# Fitting a nanobody to a TnsA endonuclease domain

How does a binder hold a surface where oily side chains lie close to acidic ones? Burying the oily groups is favorable, but stripping water from a charge is costly unless a polar partner replaces it. That is the problem posed by this site on a TnsA endonuclease C-terminal domain-containing protein from Bacillales.

The target sequence: MTELEIPKTLTRNISYIHDYYDIQQYDAFQNINSQTIEDLALELLKRVIDKDRSIREITSLFDKEVHLPFGSGMTLFYHLLAQNIIQIDMLKPLNVEETMVIQTL

The starting nanobody: QVQLVESGGGLVQAGGSLRLSCAASGSTGPIWRMGWYRQAPGKQRELVAAILLSGDIEYADSVKGRFTLSRDNAKNTVYLQMNSLKPEDTAVYYCNVITRDEYWGQGTQVTVSS

The two are predicted to dock like this:
Amino acid sequence: MTELEIPKTLTRNISYIHDYYDIQQYDAFQNINSQTIEDLALELLKRVIDKDRSIREITSLFDKEVHLPFGSGMTLFYHLLAQNIIQIDMLKPLNVEETMVIQTL
Amino acid sequence: QVQLVESGGGLVQAGGSLRLSCAASGSTGPIWRMGWYRQAPGKQRELVAAILLSGDIEYADSVKGRFTLSRDNAKNTVYLQMNSLKPEDTAVYYCNVITRDEYWGQGTQVTVSS
């Protein structure tokens, strides 16, 4: 950082993703066993790394498949990011409506 | 309201085979994970094999190559083919089905005599 300025996009992305560390604070997951939540997150991971579709499309199809409320799969996606299981370019705005470059550790 | 029907346990000589089955019925909705755990006396319950939502199958290292999990999707039934059985496979085997809720079978005793 040559001018001591941190890019606003990076700071915004970090702050946003951090809220998904505690996934059971979200209503859809309050009454689901934590190990089951992590199993679901890993099943979503398998779909996310198959890069034919946007994150929005993948998570919406996932919600229908597992009969969870709309938005649950998106919450799990951000949970995977918060856990550093998947990585994206944090210097760009999060755009879930398009195909994203996603890396796994 | 899910009902699990387990069958196939029993007593067998070492080197023998058994086939366990577990049928899930009722209003299951989508099944997120289905398979078998086992618990030997004085030990913790451990995974034996499970089929995941993706269709991938996980096996415990101790059973790989000897046990085969399969599913009949039309019947919501999983089968565990257990070959080359060893005395250390002796345990109560539990069917486990995970939907939004978690269900366990009553357990089926498998005893492998030396």

Every structure and outcome here is a computed prediction, and no affinity has been measured. Numbering runs sequentially along each chain, without an antibody scheme, and CDR1 to CDR3 are the nanobody's binding loops. Each trial swaps binder residues in the template, the best design so far.

## CDR1 and CDR2 against the helices

Binder Trp32 in CDR1 lies against target Ile32, Thr36, Leu40, Val66 and Leu68, and hydrogen-bonds to the Val66 backbone. Suppose isoleucine were put in place of Trp32: what would happen to binding? It is predicted to weaken, with no reliable docking. In this arrangement, a smaller side chain lacking the indole NH probably cannot replace those contacts.

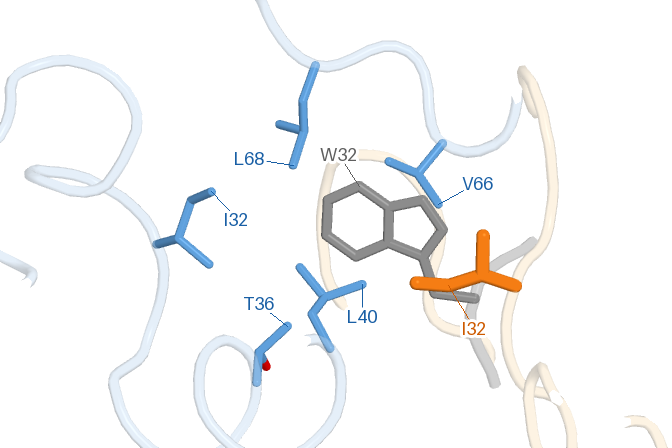
Isoleucine at 32 (orange) overlaid on the old tryptophan (gray), with target Ile32, Leu40, Val66 and Leu68 (blue). In every panel, a dashed line is a polar contact in that particular model; the discussion ignores those that don't recur across predictions.

In CDR2, Leu52 touches target Glu43, while Ser54 hydrogen-bonds to Glu43 and Lys46. Would glutamine in place of Trp32, with tyrosines in place of Leu52 and Ser54, hurt the grip? Yes, the predicted loss is large, and the binder's position becomes uncertain. Lost oily contact and added bulk could both contribute.

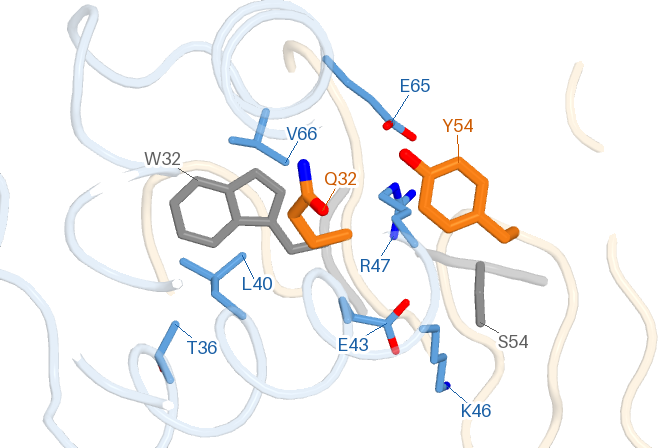
Glutamine at 32 and tyrosine at 54, overlaid near target Leu40, Glu43 and Lys46.

Pro30 in CDR1 rests against target Glu65, Val66 and His67. Does glutamine in place of Pro30 strengthen or weaken the complex? It weakens the predicted complex greatly, leaving no dependable fit. Proline restricts the backbone, so it may hold the loop in shape.

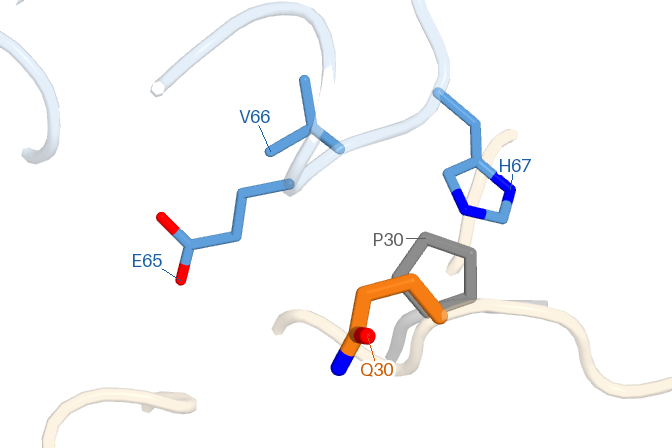
Glutamine at 30, overlaid near target Glu65, Val66 and His67.

Leu53 touches target Glu43 and Glu65, Leu52 meets Glu43, and Ile98 in CDR3 grazes target Thr36. In the model, do arginine in place of Leu52, lysine in place of Leu53 and leucine in place of Ile98 tighten or loosen the complex? They loosen it sharply, and no clear arrangement emerges. Positive charges look suited to glutamates, but these long side chains may lack room to pair.

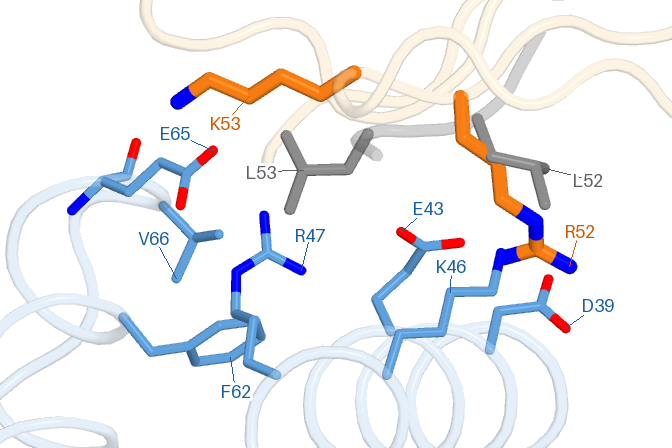
Arginine at 52 and lysine at 53, overlaid near target Asp39, Glu43 and Glu65.

Should tyrosine in place of Pro30, against target Glu65 to His67, count as a gain in binding? No, predicted binding falls steeply and the placement is unreliable. Polar and aromatic replacements now fare alike, suggesting that proline's compact, rigid ring matters.

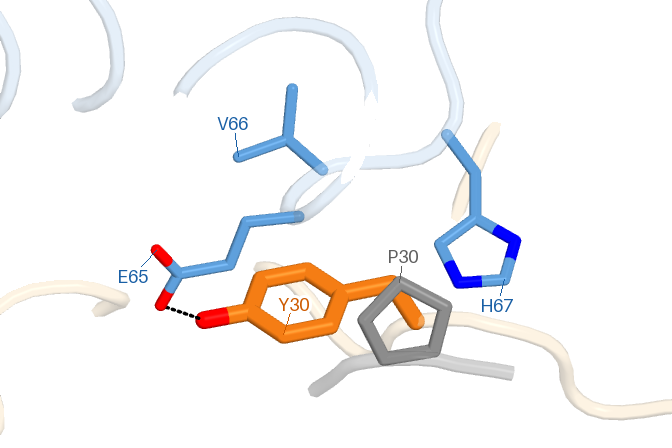
Tyrosine at 30, with target Glu65, Val66 and His67.

Trp32 covers the target's oily patch, while Leu53 and Ser54 both meet target Glu43. Suppose phenylalanine went in place of Trp32, methionine in place of Leu53 and aspartate in place of Ser54: what would follow? Binding is expected to become much weaker, with no settled orientation. Phenylalanine cannot donate tryptophan's hydrogen bond, and aspartate may repel Glu43.

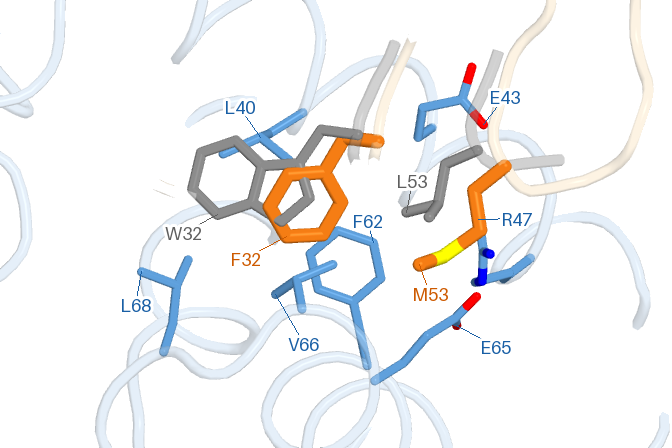
Phenylalanine at 32 and methionine at 53, overlaid near target Leu40, Glu43 and Val66.

Asp56 forms a salt bridge with target Lys46, while Leu52 and Ser54 face Glu43. Would glutamate in place of Leu52, aspartate in place of Ser54 and threonine in place of Asp56 hurt the grip? Yes, predicted binding weakens, and the model cannot place the binder securely. Two new acids beside a target glutamate are a plausible cause, though no swap is isolated.

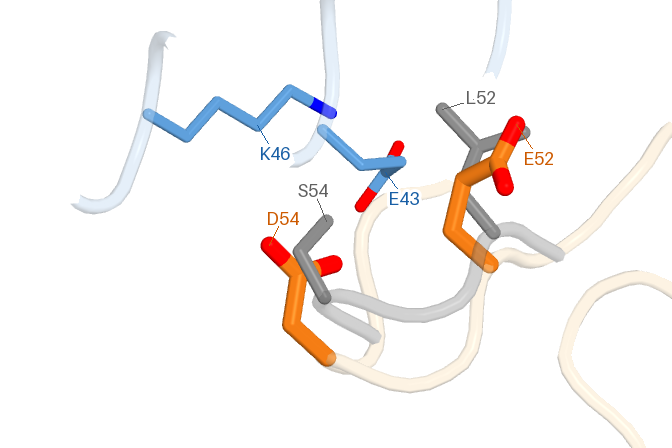
Glutamate at 52 and aspartate at 54, overlaid near target Glu43 and Lys46.

Now take Trp32 on the oily patch, Leu53 by the target's glutamates and Asp56 at target Lys46. Do tyrosine in place of Trp32 and serines in place of Leu53 and Asp56 strengthen or weaken the complex? They weaken it greatly in the prediction, which finds no convincing fit. Several contacts are disturbed together, perhaps with nothing to compensate.

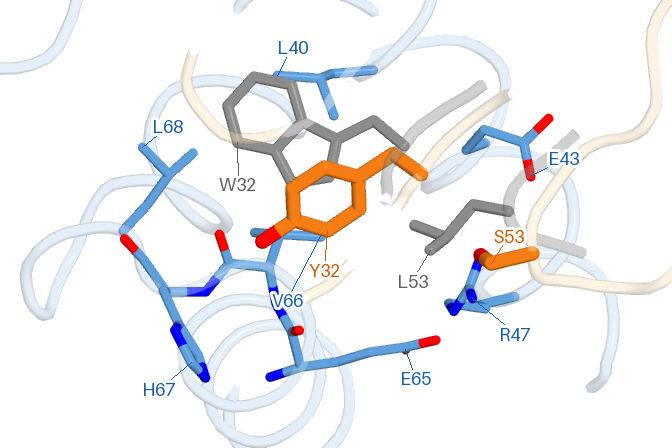
Tyrosine at 32 and serine at 53, overlaid near target Leu40, Glu43 and Val66.

## CDR3 and its neighboring loops

Ile98 only brushes target Thr36. In the model, does threonine in place of Ile98 tighten or loosen the complex? Neither, as the two designs fare about equally. Threonine sits more fully against Thr36, apparently to little effect, and the swap is not kept.

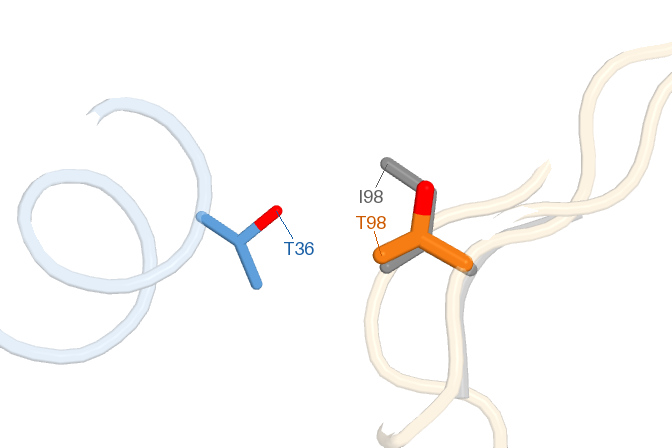
Threonine at 98, with target Thr36.

Arg100 lightly contacts target Ala28, Ile32 and Leu68, Ile98 skims Thr36, and Asp56 pairs with Lys46. Would tyrosine in place of Asp56, threonine in place of Ile98 and leucine in place of Arg100 make a gain-of-binding variant? No, a large loss is predicted, with the docking left in doubt. Since threonine was harmless alone, suspicion falls on the other swaps.

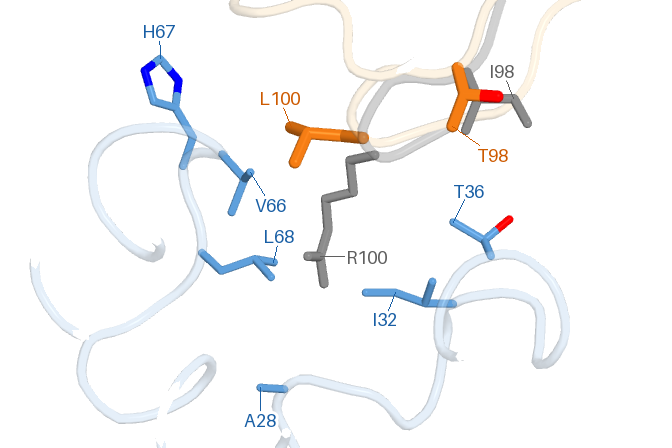
Threonine at 98 and leucine at 100, overlaid near target Ala28, Ile32, Thr36 and Leu68.

Leu52 and Leu53 flank target Glu43, and Arg100 just reaches target Leu68. Suppose valine went in place of Leu52, isoleucine in place of Leu53 and lysine in place of Arg100: how would binding respond? It is predicted to weaken, without a trustworthy fit. Each swap preserves chemical character, so shape may matter, but the contacts do not explain the loss.

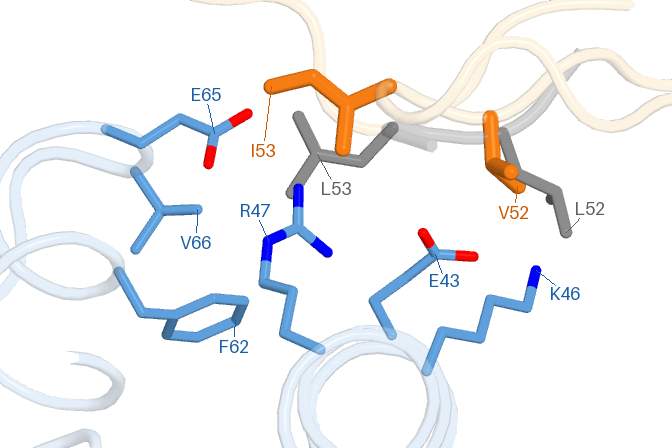
Valine at 52 and isoleucine at 53, overlaid near target Glu43 and Glu65.

Pro30 lies by target His67, and Leu52 and Ser54 by Glu43. Would lysine in place of Pro30, isoleucine in place of Leu52 and asparagine in place of Ser54 hurt the grip? Yes, severely in the model, which reaches no firm placement. Given the earlier single swaps, losing proline could be enough.

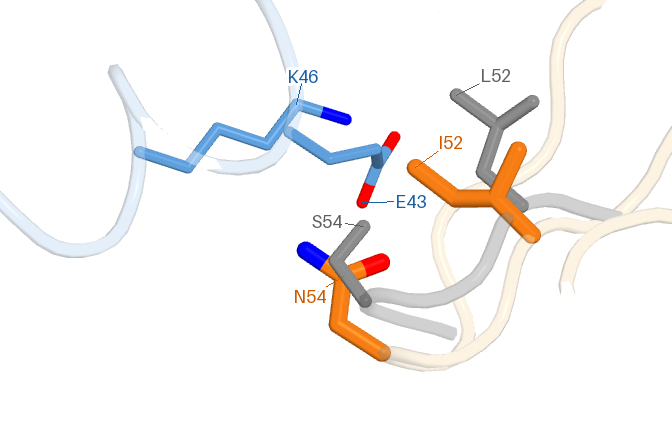
Isoleucine at 52 and asparagine at 54, overlaid near target Glu43 and Lys46.

Trp32 spans the oily patch, Leu53 touches target Glu43 and Glu65, and Ile98 grazes Thr36. Do isoleucine in place of Trp32, alanine in place of Leu53 and glutamine in place of Ile98 strengthen or weaken the complex? They strengthen it greatly in the prediction, and this design becomes the template.

The binder shifts. Its Ile32 meets target Leu40 and Leu68, and Ala53 tucks against Val66 and His67. Gln98 lies against target Ile32 and Thr36, and hydrogen-bonds to the backbone of Asn31 and Asn33 as well as the Asn33 side chain. Binder Arg33 gains contact with target Thr36, and Leu52 with Asp39. In exchange, Pro30 leaves target Val66, Ser54 loses its bonds to Glu43, and Asp56 comes close to that same acid.

Isoleucine at 32 was unfavorable alone, so its value evidently depends on its companions. The two smaller side chains may permit a new seating that glutamine secures, but none of the three earns separate credit.

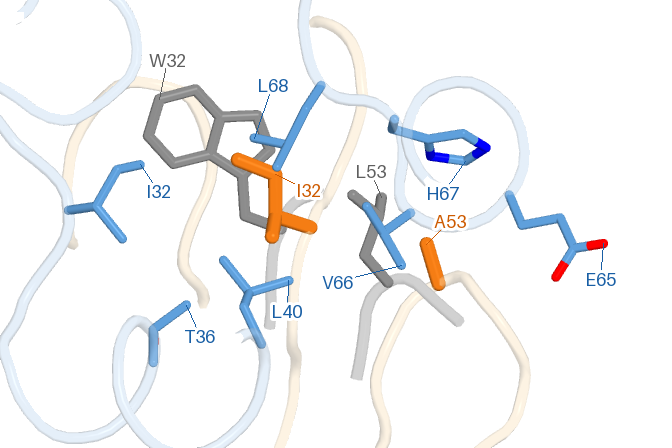
Isoleucine at 32 and alanine at 53, with the old side chains overlaid, near target Leu40, Val66, His67 and Leu68.

## Around target Asp39, Glu65 and His67

In the new template, Pro30 touches target His67, Arg33 forms a salt bridge with Asp39, and Leu52 lies across Asp39, Leu40 and Glu43. Do valine in place of Pro30, tyrosine in place of Arg33 and phenylalanine in place of Leu52 tighten or loosen the modelled complex? They loosen it drastically, leaving its geometry unresolved. Removing the salt bridge, adding two aromatic rings and losing proline could each be costly.

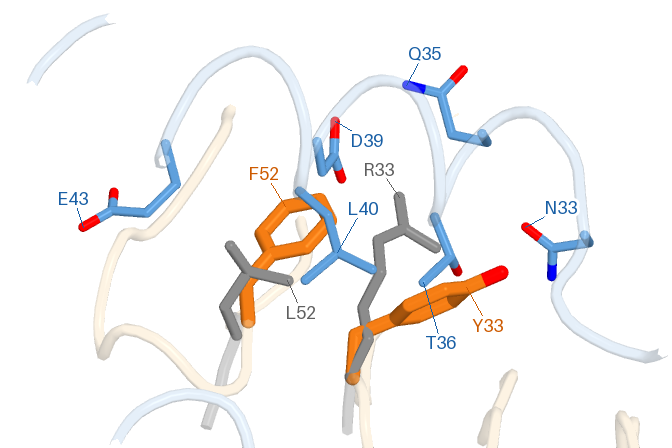
Tyrosine at 33 and phenylalanine at 52, overlaid near target Thr36, Asp39 and Glu43.

Ile31 hydrogen-bonds to target His67 through its own backbone. Should glycine in place of Ile31 count as a gain in binding? No, the predicted loss is large and no stable placement appears. Glycine retains the bonding atoms, but its flexibility may stop the loop from presenting them.

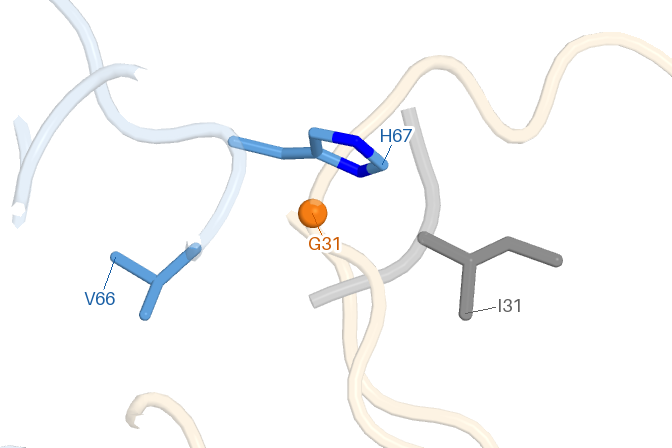
Glycine at 31, overlaid near target Val66 and His67.

Ser54 now nestles against target Glu65, sharing a backbone-to-backbone hydrogen bond. Suppose arginine were put in place of Ser54: what would happen? Binding is expected to weaken greatly, with no credible docking. Despite the nearby acids, such a close approach probably leaves too little room for arginine.

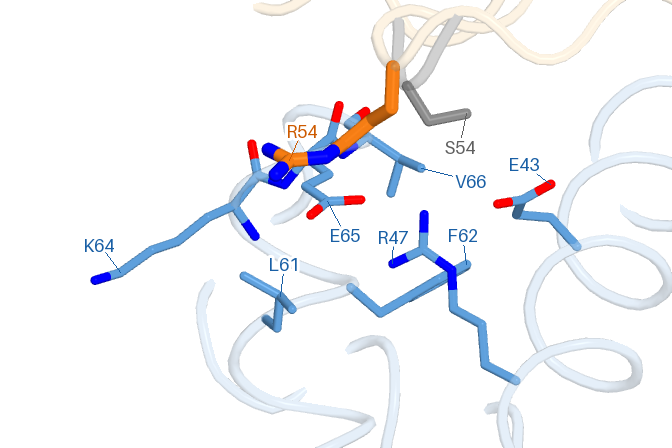
Arginine at 54, overlaid near target Glu43, Arg47 and Glu65.

Pro30 touches target His67, Ala53 fits against Val66 and His67, and Glu102 in CDR3 hydrogen-bonds to Asn33. Would valine in place of Pro30, arginine in place of Ala53 and serine in place of Glu102 hurt the grip? Yes, predicted binding drops sharply and the fit becomes uncertain. Crowding at 53 is plausible, although the other swaps also disturb contacts.

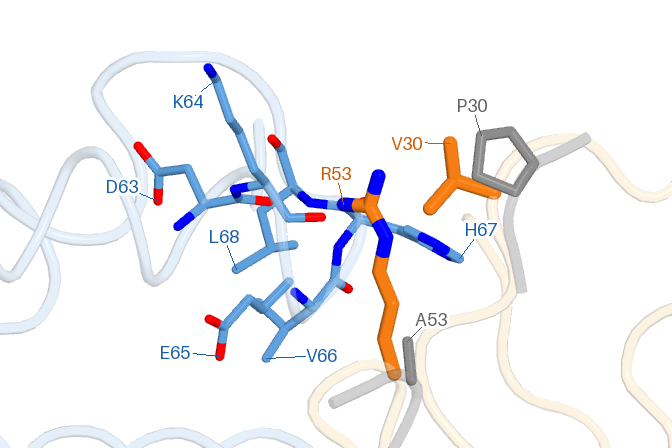
Valine at 30 and arginine at 53, overlaid near target Glu65, Val66 and His67.

## CDR2 and the acidic helix

Binder Glu58 sits close to target Asp39. Does lysine in place of Glu58 strengthen or weaken the complex? It strengthens the predicted complex, and the swap joins the template. Lys58 forms a salt bridge with Asp39, while binder Arg33 and Asn96 gain hydrogen bonds to target Thr36 and Asn33, respectively. Turning repulsion into attraction is the likely reason.

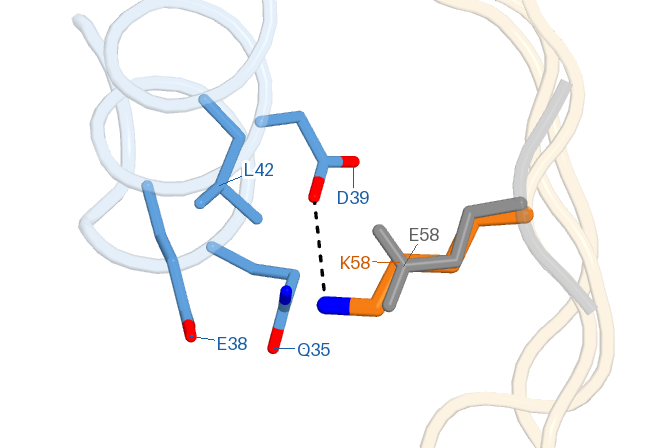
Lysine at 58, with target Gln35, Glu38 and Asp39.

Asp56 pairs with target Lys46 but lies near Glu43, Thr99 grazes target Ile32, and Asp101 hydrogen-bonds to target Asn31. In the model, do threonine in place of Asp56, isoleucine in place of Thr99 and asparagine in place of Asp101 tighten or loosen the complex? They tighten it, and all three are kept.

Thr56 gives up the salt bridge but hydrogen-bonds to target Glu43, as Ser54 again does. Ile99 and Asn101 keep their predecessors' contacts. The hydrogen bonds just gained by Arg33 and Asn96 disappear, as does the contact of Leu52 with target Leu40. Relieving repulsion at Glu43 may outweigh these losses, though no swap is tested alone.

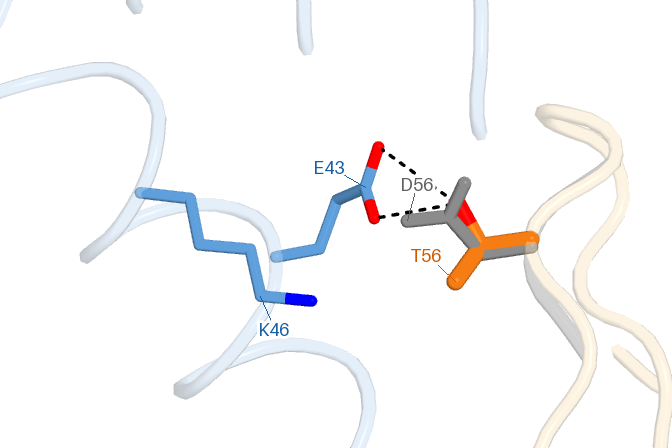
Threonine at 56, with target Glu43 and Lys46.

## The whole interface

That design is the best overall, with a confidently modelled interface and much better predicted binding than the start. It carries forward Ile32, Ala53, Thr56, Lys58, Gln98, Ile99 and Asn101.

Its sequence: QVQLVESGGGLVQAGGSLRLSCAASGSTGPIIRMGWYRQAPGKQRELVAAILASGTIKYADSVKGRFTLSRDNAKNTVYLQMNSLKPEDTAVYYCNVQIRNEYWGQGTQVTVSS

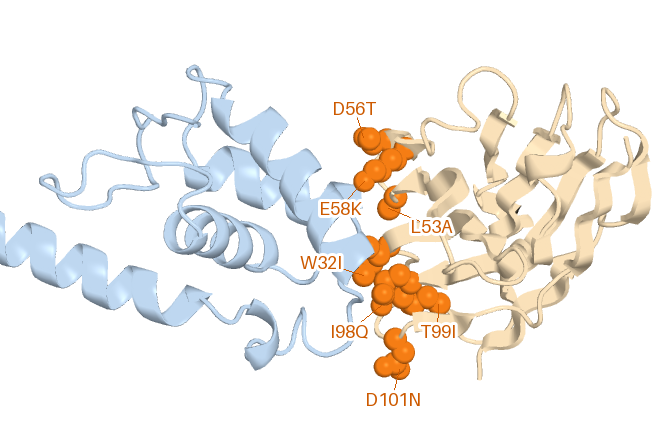
The final complex, with the target pale blue, the binder pale orange and the changed side chains as orange spheres.

The predictions favor a compact fit against target Leu40 and Val66 to Leu68. Binder Pro30 and Ile31 supply a firm loop, while aliphatic Ile32 and small Ala53 cover the surface in the seating they share with Gln98. Position 54 suits a small hydrogen-bonding residue such as serine.

Along the acidic helix, they favor positive Arg33 and Lys58 at target Asp39, neutral hydroxyls at 54 and 56 facing Glu43, and Leu52 across both acids. The target's Asn31 to Asn33 loop takes hydrogen bonds from binder Gln98, Asn101 and Glu102.

The predictions disfavor replacing Pro30, putting glycine at 31 and leaving acids facing Asp39 or Glu43. Bulky residues at 52 to 54 also look risky, even positive ones: on this target, an opposite charge seems to help only where it has room to fit.